# Fitting a nanobody around a phenylalanine on ribosomal protein uL22

A phenylalanine juts from a helix of our target, large ribosomal subunit protein uL22 from Deltaproteobacteria, with an arginine right beside it. Here we change a nanobody that covers this spot, comparing each variant with the baseline, the best design so far. All the structures and shifts in binding are computed predictions, not measurements.

Target sequence: MEASATLRNIRISAKKMGPVLKLVRGRSLNQALAQLRFTPRKGAKILQKVMESARANAFEKQIDVDNLKVKTVFVNKGPTMFRIMTRQRGMAHRIQKRMSHVTVVLED

Starting nanobody: QVQLVESGGGLVQAGDSLRLSCAASGRGIEVLEMAWFRQAPGKEREFVAAIELKKGITYYADSVRGRFTISKDNAKNTVNLRMNSLKSEDTAIYYCAALVRYYDYRLGRYIEEVYWGQGTQVTVSS

Computed backbone of the complex, before any changes:
Amino acid sequence: MEASATLRNIRISAKKMGPVLKLVRGRSLNQALAQLRFTPRKGAKILQKVMESARANAFEKQIDVDNLKVKTVFVNKGPTMFRIMTRQRGMAHRIQKRMSHVTVVLED
Amino acid sequence: QVQLVESGGGLVQAGDSLRLSCAASGRGIEVLEMAWFRQAPGKEREFVAAIELKKGITYYADSVRGRFTISKDNAKNTVNLRMNSLKSEDTAIYYCAALVRYYDYRLGRYIEEVYWGQGTQVTVSS
């Protein structure tokens, strides 16, 4: 039995998410969540939210959530957004805002 | 604002046991969870164990499961890590961490923040 969740259009690059995903691969859900609570990276907070959503989905499927482990976790690039910022002499300057989609799959 | 004091590190032989202790203190704080991490030379800091102080629920990394035990002490906001059957691979600086809830006057709300101890060296000789 599996349950999954995806958060889309998250303001973080896929490159910055990668190291955080390594912390949870193949681990039990409960250990992964404990470790993330002590990880001070932006990506860790994001991953906590995705994993808790997947856990809630598992609970709705009546899967025993205390025995879940992380089967798969991955990040896909989302759209790149641009913001306009005025710097010098009133000239416009574009700043790239990279977005990602994060998916977690849990299994019993 | 929050102080973590670690003790109990040292030099031991493989197969020996060692007990680490960590106490968290500070005014106006609630310690929600305490954990141990370790860092061997040239490696990234890795999770070892954690305990939720209210319910006593414990968590372990696979590399230490069955050998290490984290527990609450009778002293307030104090945890112990009993390390049995030590191996040379367990050699590292062991850091205590606390997840603390307190009121942040600048933000006007309660926040959660992680504080770290200075670390204590554990060396396991063969």

Numbering runs sequentially along each chain rather than following an antibody scheme. At the start, the target's Phe38 is surrounded by the nanobody's Glu33 and Ala35 from the CDR1 loop, Phe37 from the framework, and Ala97, Leu99 and Val114 from CDR3. Nanobody Glu33 and Glu52 (CDR2) form salt bridges with target Arg37. Along the same helix, nanobody Tyr59 (CDR2) rests on target Asn30 and Ala34, and framework Phe47 covers target Gln31, Ala34 and Gln35.

## Step 1: Positions 33, 98 and 99

We change glutamate 33 to tryptophan, alanine 98 to proline and leucine 99 to glutamate. The original glutamate pairs with target Arg37, and all three touch target Phe38, the alanine only faintly.

Predicted effect on binding: probable impairment. No reliable bound structure emerges. A charge beside the aromatic ring may be costly, and proline could distort the base of CDR3.

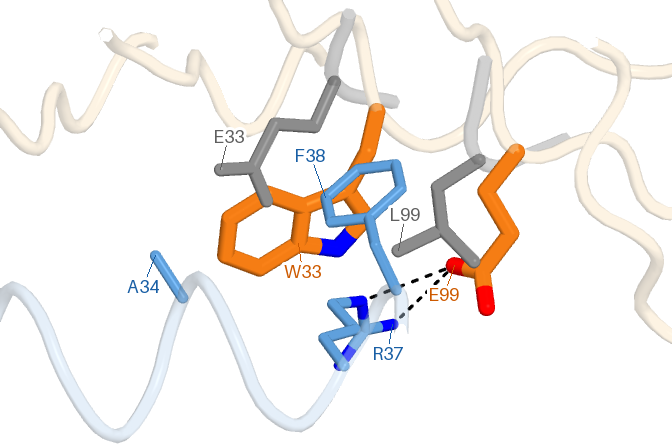
Glutamate 33 to tryptophan and leucine 99 to glutamate near Ala34, Arg37 and Phe38, with old side chains gray, new ones orange and target residues blue. The close-ups each come from a single predicted structure, whose polar contacts are dashed; the text counts only contacts that most of the models share.

## Step 2: Positions 33, 99 and 114

Next come glutamate 33 to leucine, leucine 99 to aspartate and valine 114 to leucine, all at positions bordering target Phe38.

The variant is expected to bind far less tightly than the baseline. Its placement is uncertain, but aspartate, short and charged, seems a poor substitute for leucine against a ring.

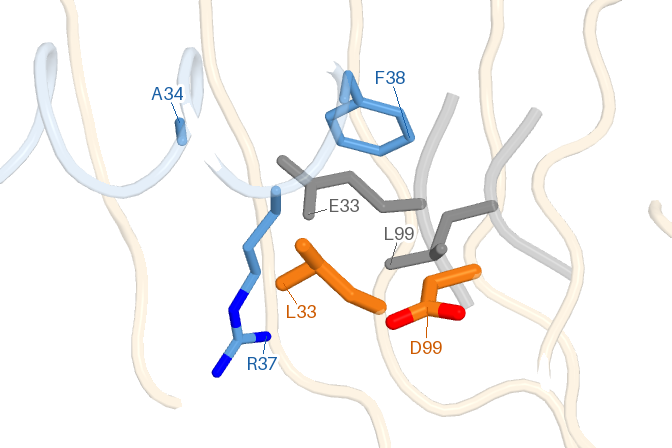
Glutamate 33 to leucine and leucine 99 to aspartate beside target Ala34, Arg37 and Phe38.

## Step 3: Positions 33, 52 and 99

This step takes glutamate 33 to tyrosine, glutamate 52 to serine and leucine 99 to glutamine. The glutamates pair with target Arg37, while positions 33 and 99 lean on target Phe38.

Predicted direction for binding: downward. Tyr33 hydrogen-bonds to target Arg37 and lies against it and Phe38, but Ser52 finds no lasting partner and Gln99 only grazes the target. Those losses probably outweigh what tyrosine adds.

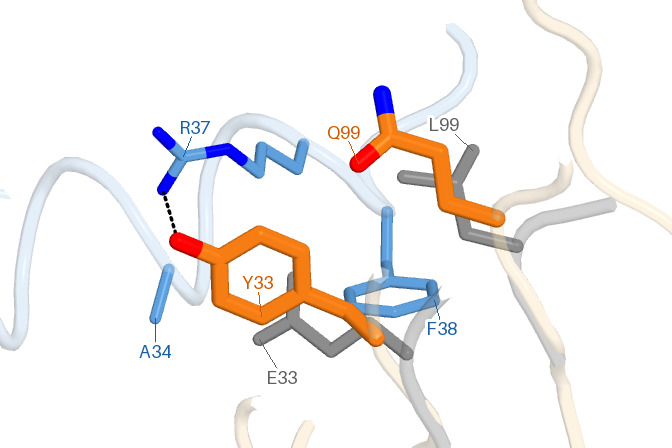
Glutamate 33 to tyrosine and leucine 99 to glutamine beside target Ala34, Arg37 and Phe38.

## Step 4: Positions 50, 52 and 99

We change alanine 50 to isoleucine, glutamate 52 to serine and leucine 99 to valine. The alanine brushes target Phe38, the leucine presses on it, and the glutamate pairs with target Arg37.

Modelled effect on binding: probable large impairment. The complex is unresolved. Isoleucine may crowd the ring while the shorter valine falls away from it.

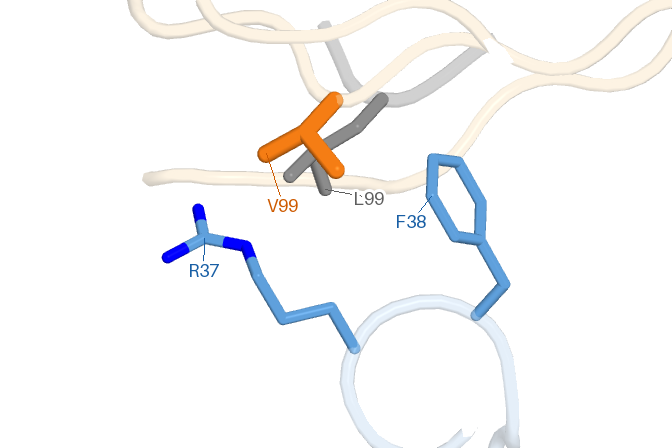
Leucine 99 to valine beside target Arg37 and Phe38.

## Step 5: Positions 59, 99 and 114

The changes are tyrosine 59 to isoleucine, leucine 99 to phenylalanine and valine 114 to tyrosine. Tyr59 covers target Asn30 and Ala34, and the others flank target Phe38.

This variant is predicted to bind much more weakly than the baseline. There is no trustworthy structure to inspect, though the added rings could overfill the pocket around Phe38.

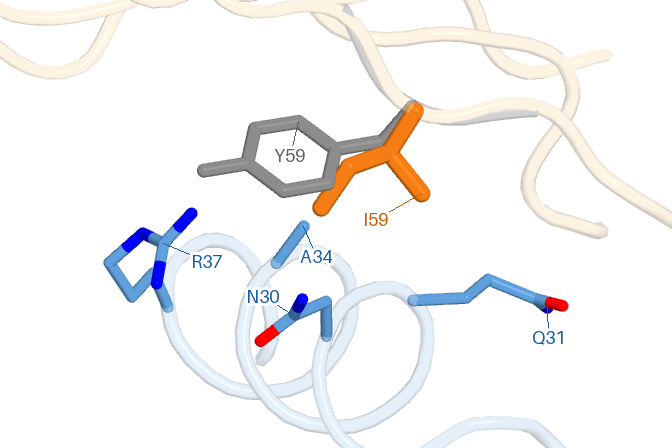
Tyrosine 59 to isoleucine, overlaid on the baseline pose, near target Asn30, Gln31 and Ala34.

## Step 6: Positions 33, 35 and 99

Here we take glutamate 33 to tyrosine, alanine 35 to phenylalanine and leucine 99 to valine. All line the pocket for target Phe38, and the glutamate also reaches target Arg37.

Computed direction for binding: steeply downward. The nanobody finds no convincing placement, perhaps because its new phenylalanine occupies space that the target's ring needs.

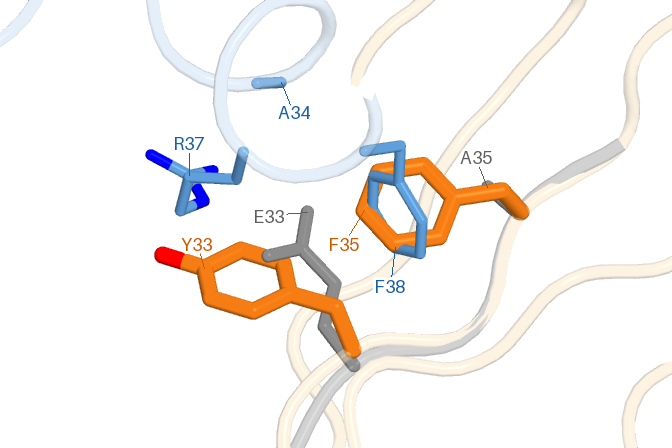
Glutamate 33 to tyrosine and alanine 35 to phenylalanine, overlaid on the baseline pose, near target Arg37 and Phe38.

## Step 7: Positions 35, 52 and 114

We try alanine 35 to glycine, glutamate 52 to leucine and valine 114 to leucine. The alanine and valine touch target Phe38, and the glutamate pairs with target Arg37.

Expected effect on binding: probable severe impairment. The new contacts are unknown, but glycine removes a methyl group from the pocket and leucine cannot form a salt bridge. Either might matter.

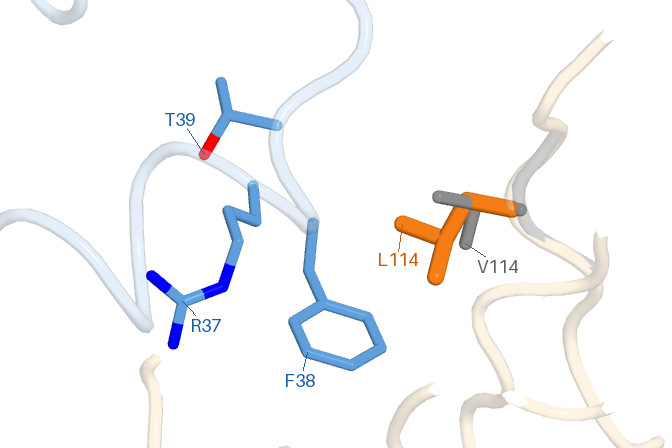
Valine 114 to leucine, overlaid on the baseline pose, near target Arg37, Phe38 and Thr39.

## Step 8: Positions 35, 59 and 99

Now come alanine 35 to aspartate, tyrosine 59 to arginine and leucine 99 to isoleucine. The tyrosine lies on target Asn30 and Ala34, the others on target Phe38.

The variant should, by prediction, bind far less tightly than the baseline. No clear arrangement appears. Burying aspartate against the ring is a plausible cause, though the changes cannot be separated.

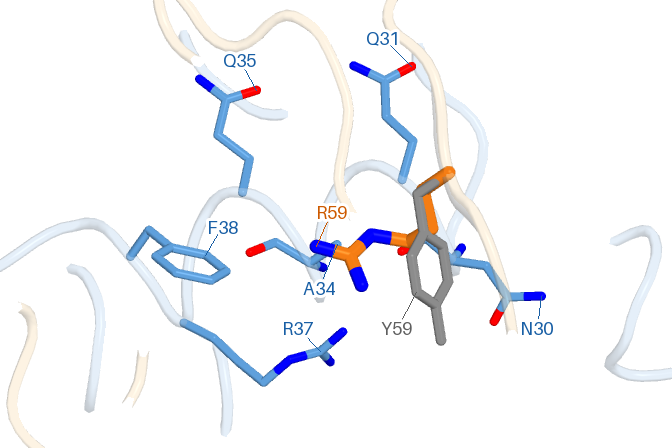
Tyrosine 59 to arginine, overlaid on the baseline pose, near target Asn30, Gln31 and Ala34.

## Step 9: Positions 33, 59 and 98

We change glutamate 33 to histidine, tyrosine 59 to lysine and alanine 98 to aspartate. On the target, the glutamate meets Arg37 and Phe38, the tyrosine meets Asn30 and Ala34, and the alanine skims Phe38.

Predicted direction for binding: downward. His33 and Asp98 only graze the target, and Lys59 lets go. Elsewhere, nanobody Phe37 reaches target Gln35, Glu44 forms a salt bridge with target Arg27, and Phe47 makes a backbone hydrogen bond with target Gln31. These gains apparently cannot replace the central packing.

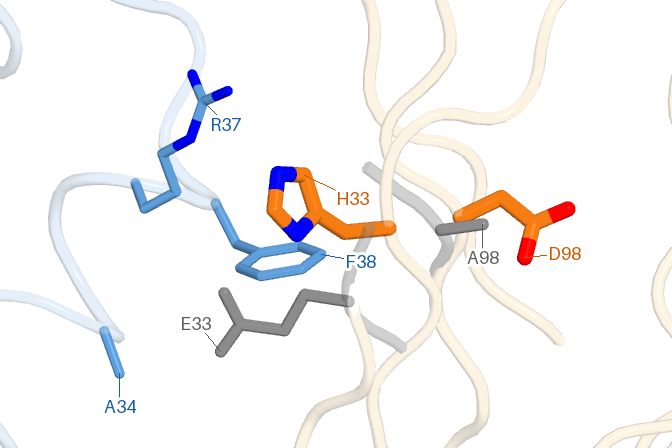
Glutamate 33 to histidine and alanine 98 to aspartate beside target Ala34, Arg37 and Phe38.

## Step 10: Positions 33, 99 and 110

The changes are glutamate 33 to methionine, leucine 99 to isoleucine and tyrosine 110 to proline. The glutamate pairs with target Arg37 and, like the leucine, touches target Phe38. The tyrosine has no stable contact.

Modelled effect on binding: probable improvement, making this the new baseline. Met33 lies across target Ala34, Arg37 and Phe38, Ile99 touches both Arg37 and Phe38, and Pro110 stays off the target. Nonpolar packing along the arginine may repay the lost salt bridge, although proline could also help by stiffening CDR3.

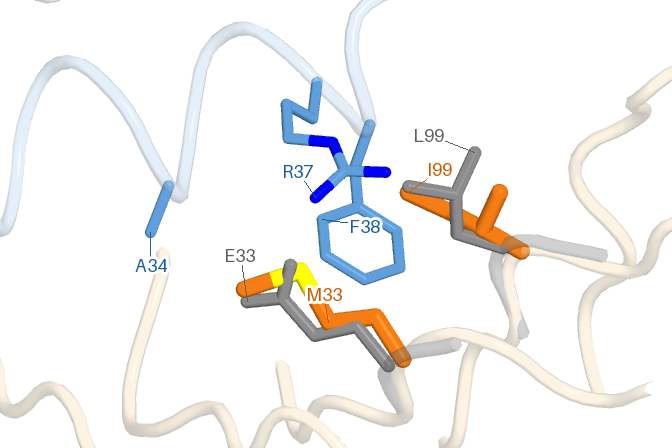
Glutamate 33 to methionine and leucine 99 to isoleucine beside target Ala34, Arg37 and Phe38.

## Step 11: Positions 32, 59 and 97

We take leucine 32 to aspartate, tyrosine 59 to tryptophan and alanine 97 to glycine. On the target, the leucine brushes Arg37, the tyrosine covers Asn30 and Ala34, and the alanine supports Phe38.

The variant is expected to bind less tightly than the baseline. Asp32 gains a salt bridge with target Arg37, while nanobody Phe37 and Trp116 reach target Gln35 and Phe38, respectively. However, Trp59 and Met33 lose target Ala34, and Gly97 hardly meets the ring. Looser packing on the helix is the likely cost.

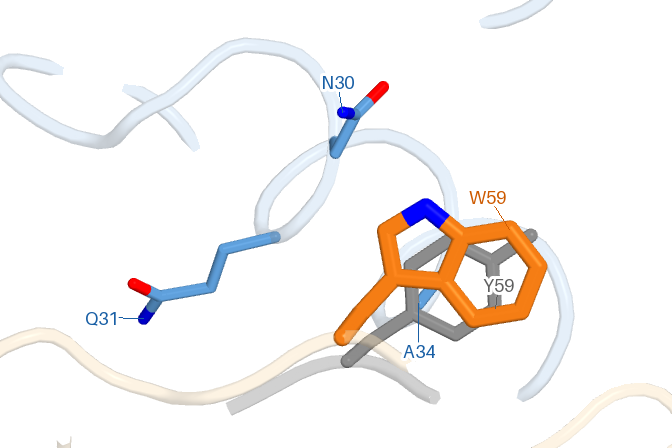
Tyrosine 59 to tryptophan beside target Asn30, Gln31 and Ala34.

## Step 12: Positions 33, 55 and 99

Next are methionine 33 to aspartate, lysine 55 to serine and isoleucine 99 to leucine. The methionine and isoleucine share target Arg37 and Phe38, with the methionine also on Ala34. The lysine has no regular partner.

Computed direction for binding: sharply downward. Asp33 forms a salt bridge with target Arg37 and touches Phe38, Leu99 keeps only Phe38, and Ser55 stays free. Nanobody Phe47 loses target Gln35. Charge pairing here seems a poor trade for nonpolar coverage.

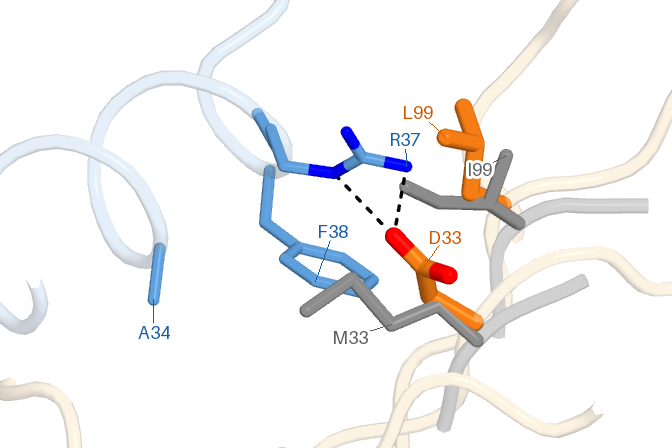
Methionine 33 to aspartate and isoleucine 99 to leucine beside target Ala34, Arg37 and Phe38.

## Step 13: Positions 33, 99 and 113

Methionine 33 to aspartate and isoleucine 99 to leucine again alter the neighbors of target Arg37 and Phe38. They come with glutamate 113 to arginine, at a position without lasting contact.

Predicted effect on binding: probable large impairment. Asp33 repeats its contacts and nanobody Glu52 leans on target Arg37, but Leu99 only skims the target and Arg113 stays clear. Phe47 again loses target Gln35. The repeated result casts suspicion on the shared pair of changes.

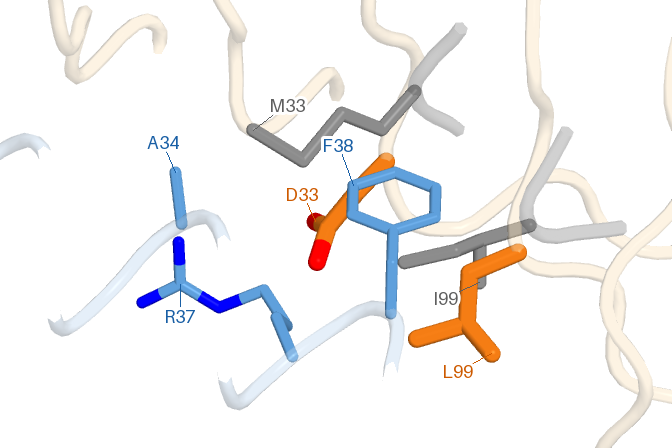
Methionine 33 to aspartate and isoleucine 99 to leucine near target Ala34, Arg37 and Phe38.

## Step 14: Positions 33, 59 and 98

We try methionine 33 to isoleucine, tyrosine 59 to phenylalanine and alanine 98 to valine. On the target, the methionine spans Ala34, Arg37 and Phe38, the tyrosine covers Asn30 and Ala34, and the alanine grazes Phe38.

This variant is predicted to bind far less tightly than the baseline. Ile33 misses target Ala34, while Phe59 and Val98 preserve the old contacts. So small a difference does not explain so large a drop.

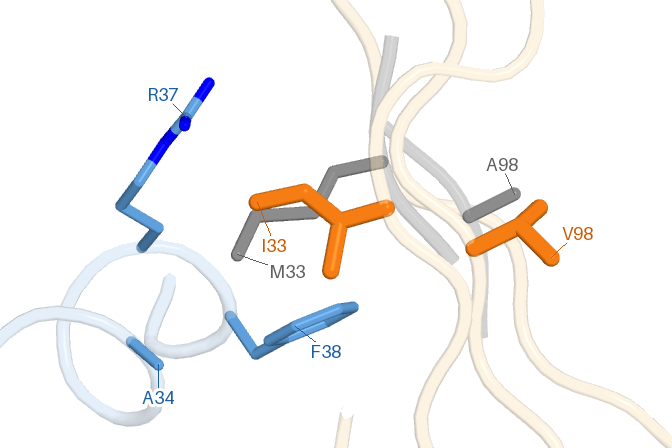
Methionine 33 to isoleucine and alanine 98 to valine beside target Ala34, Arg37 and Phe38.

## Step 15: Positions 33, 50 and 59

Here we change methionine 33 to asparagine, alanine 50 to serine and tyrosine 59 to histidine. The methionine and tyrosine lie along the target helix, sharing Ala34, and the alanine brushes target Phe38.

Expected direction for binding: steeply downward. The bound arrangement is uncertain. All three replacements are more polar, which may make it costlier to shed water against the helix.

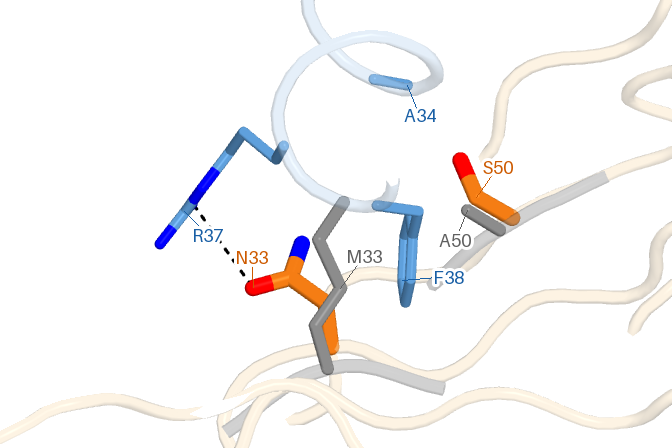
Methionine 33 to asparagine and alanine 50 to serine beside target Ala34, Arg37 and Phe38.

## Step 16: Positions 35, 50 and 99

The changes are alanine 35 to valine, alanine 50 to methionine and isoleucine 99 to valine. All border target Phe38, Ala50 only lightly, and Ile99 also touches target Arg37.

Computed effect on binding: probable severe impairment. No dependable complex emerges. As in steps 4 and 6, an alanine grows while position 99 shrinks, so crowding and lost packing both remain possible.

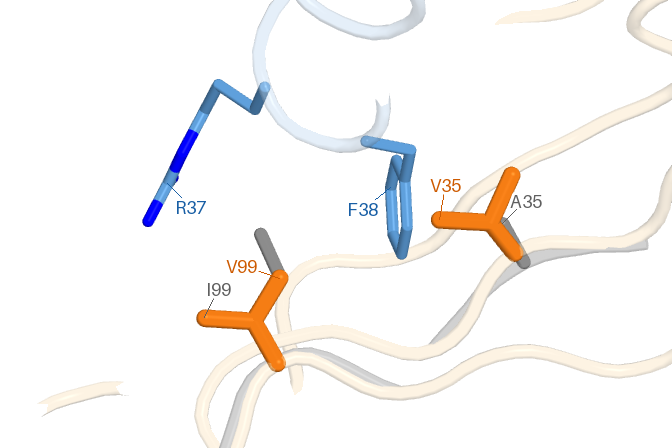
Isoleucine 99 to valine and alanine 35 to valine, overlaid on the baseline pose, near target Arg37 and Phe38.

## Step 17: Positions 35, 59 and 112

We take alanine 35 to valine, tyrosine 59 to leucine and glutamate 112 to tyrosine. On the target, the alanine meets Phe38, the tyrosine meets Asn30 and Ala34, and the glutamate just reaches Arg37.

The variant is expected to bind much more weakly than the baseline. Its contacts cannot be assigned, but another setback involving Ala35 suggests that the pocket has little room to spare there.

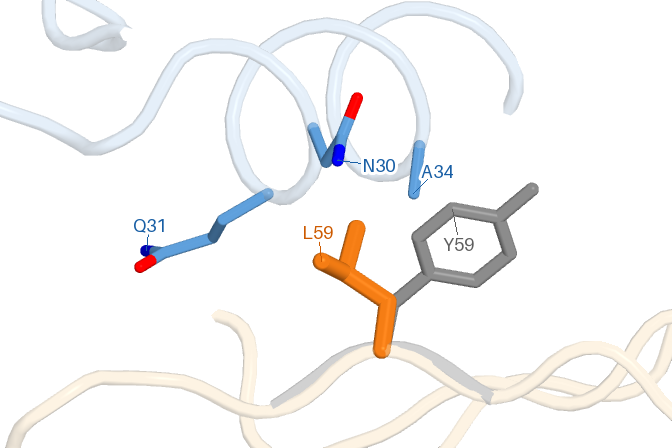
Tyrosine 59 to leucine, overlaid on the baseline pose, near target Asn30, Gln31 and Ala34.

## Step 18: Positions 55, 102 and 114

Now come lysine 55 to serine, tyrosine 102 to phenylalanine and valine 114 to isoleucine. Only the valine has a consistent partner, target Phe38.

Predicted direction for binding: upward, and all three changes join the baseline. Ile114 stays on the ring, while Ser55 and Phe102 remain unengaged. In the framework, Tyr60 gains a backbone hydrogen bond with target Asn30, and Asp62 hydrogen-bonds with target Ser28 and Gln31. The slightly larger isoleucine may help seat the nanobody, though its role is not isolated.

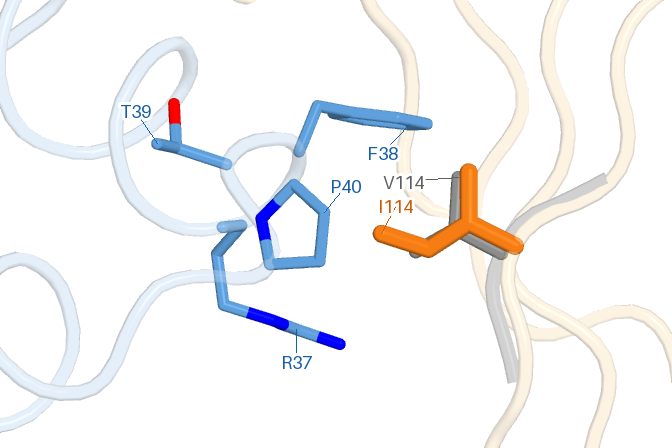
Valine 114 to isoleucine beside target Arg37, Phe38, Thr39 and Pro40.

## Step 19: Positions 30, 58 and 98

We change glutamate 30 to aspartate, threonine 58 to glutamine and alanine 98 to valine. The glutamate has no stable contact, the threonine makes a backbone hydrogen bond with target Asn30, and the alanine skims target Phe38.

Modelled effect on binding: probable improvement, so these changes are kept. Contacts at all three positions stay the same, leaving the gain unexplained. Val98 also appears in step 14, which suggests that it is not the sole cause of that drop.

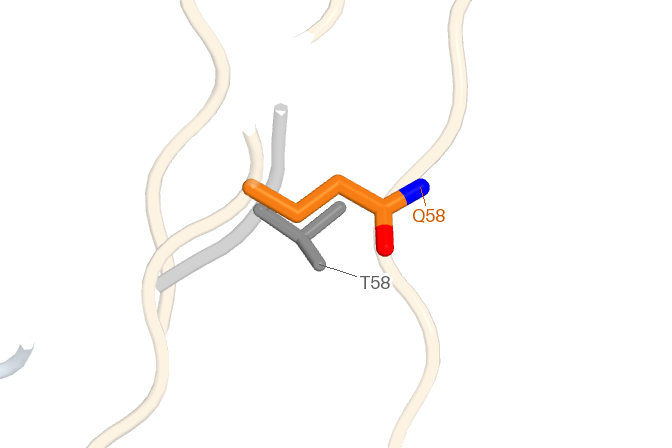
Threonine 58 to glutamine, with no target residue close enough to be drawn.

## What this target wants from a binder

The best design comes from step 19 and also carries the changes from steps 10 and 18. It is predicted to bind far better than the start, with moderate confidence in the modelled interface.

Final nanobody: QVQLVESGGGLVQAGDSLRLSCAASGRGIDVLMMAWFRQAPGKEREFVAAIELKSGIQYYADSVRGRFTISKDNAKNTVNLRMNSLKSEDTAIYYCAVIVRFYDYRLGRPIEEIYWGQGTQVTVSS

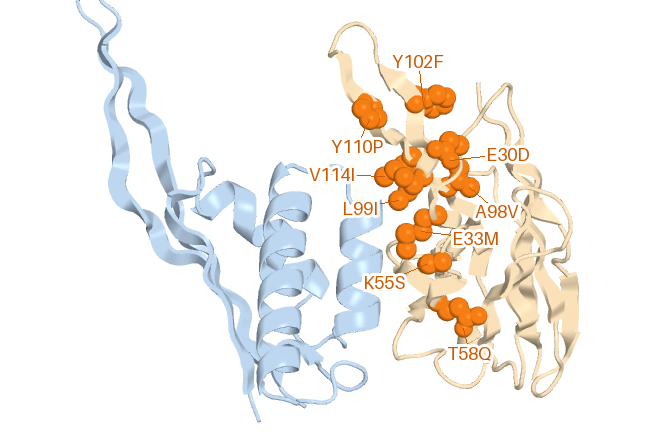
The final complex, with the target pale blue, the nanobody pale orange and side chains that differ from the start as orange spheres.

The predictions favor a snug, nonpolar pocket for target Phe38. The nanobody builds it from small Ala35 and Ala97, aromatic Phe37, and the larger aliphatic side chains of Met33, Ile99 and Ile114, the last also reaching target Pro40. Target Arg37 seems best served by packing from Met33 and Ile99, with its charge met by nanobody Glu112.

Along the helix, the favored design keeps aromatic Phe47 and Tyr59 over target Ala34 and its neighbors. Polar contacts secure the edge: Gln58 and Tyr60 make backbone hydrogen bonds with target Asn30, Asp62 bonds with target Ser28 and Gln31, and Arg65 also bonds with Ser28.

Because the changes come in groups, lessons about single positions are inferences. Still, the predictions disfavor variants that replace nanobody Ala35, Ala50, Glu52 or Tyr59, put a polar residue, valine or phenylalanine at 99, or trade Met33 for a shorter side chain. Above all, they favor keeping close packing on the helix over adding a salt bridge at its expense.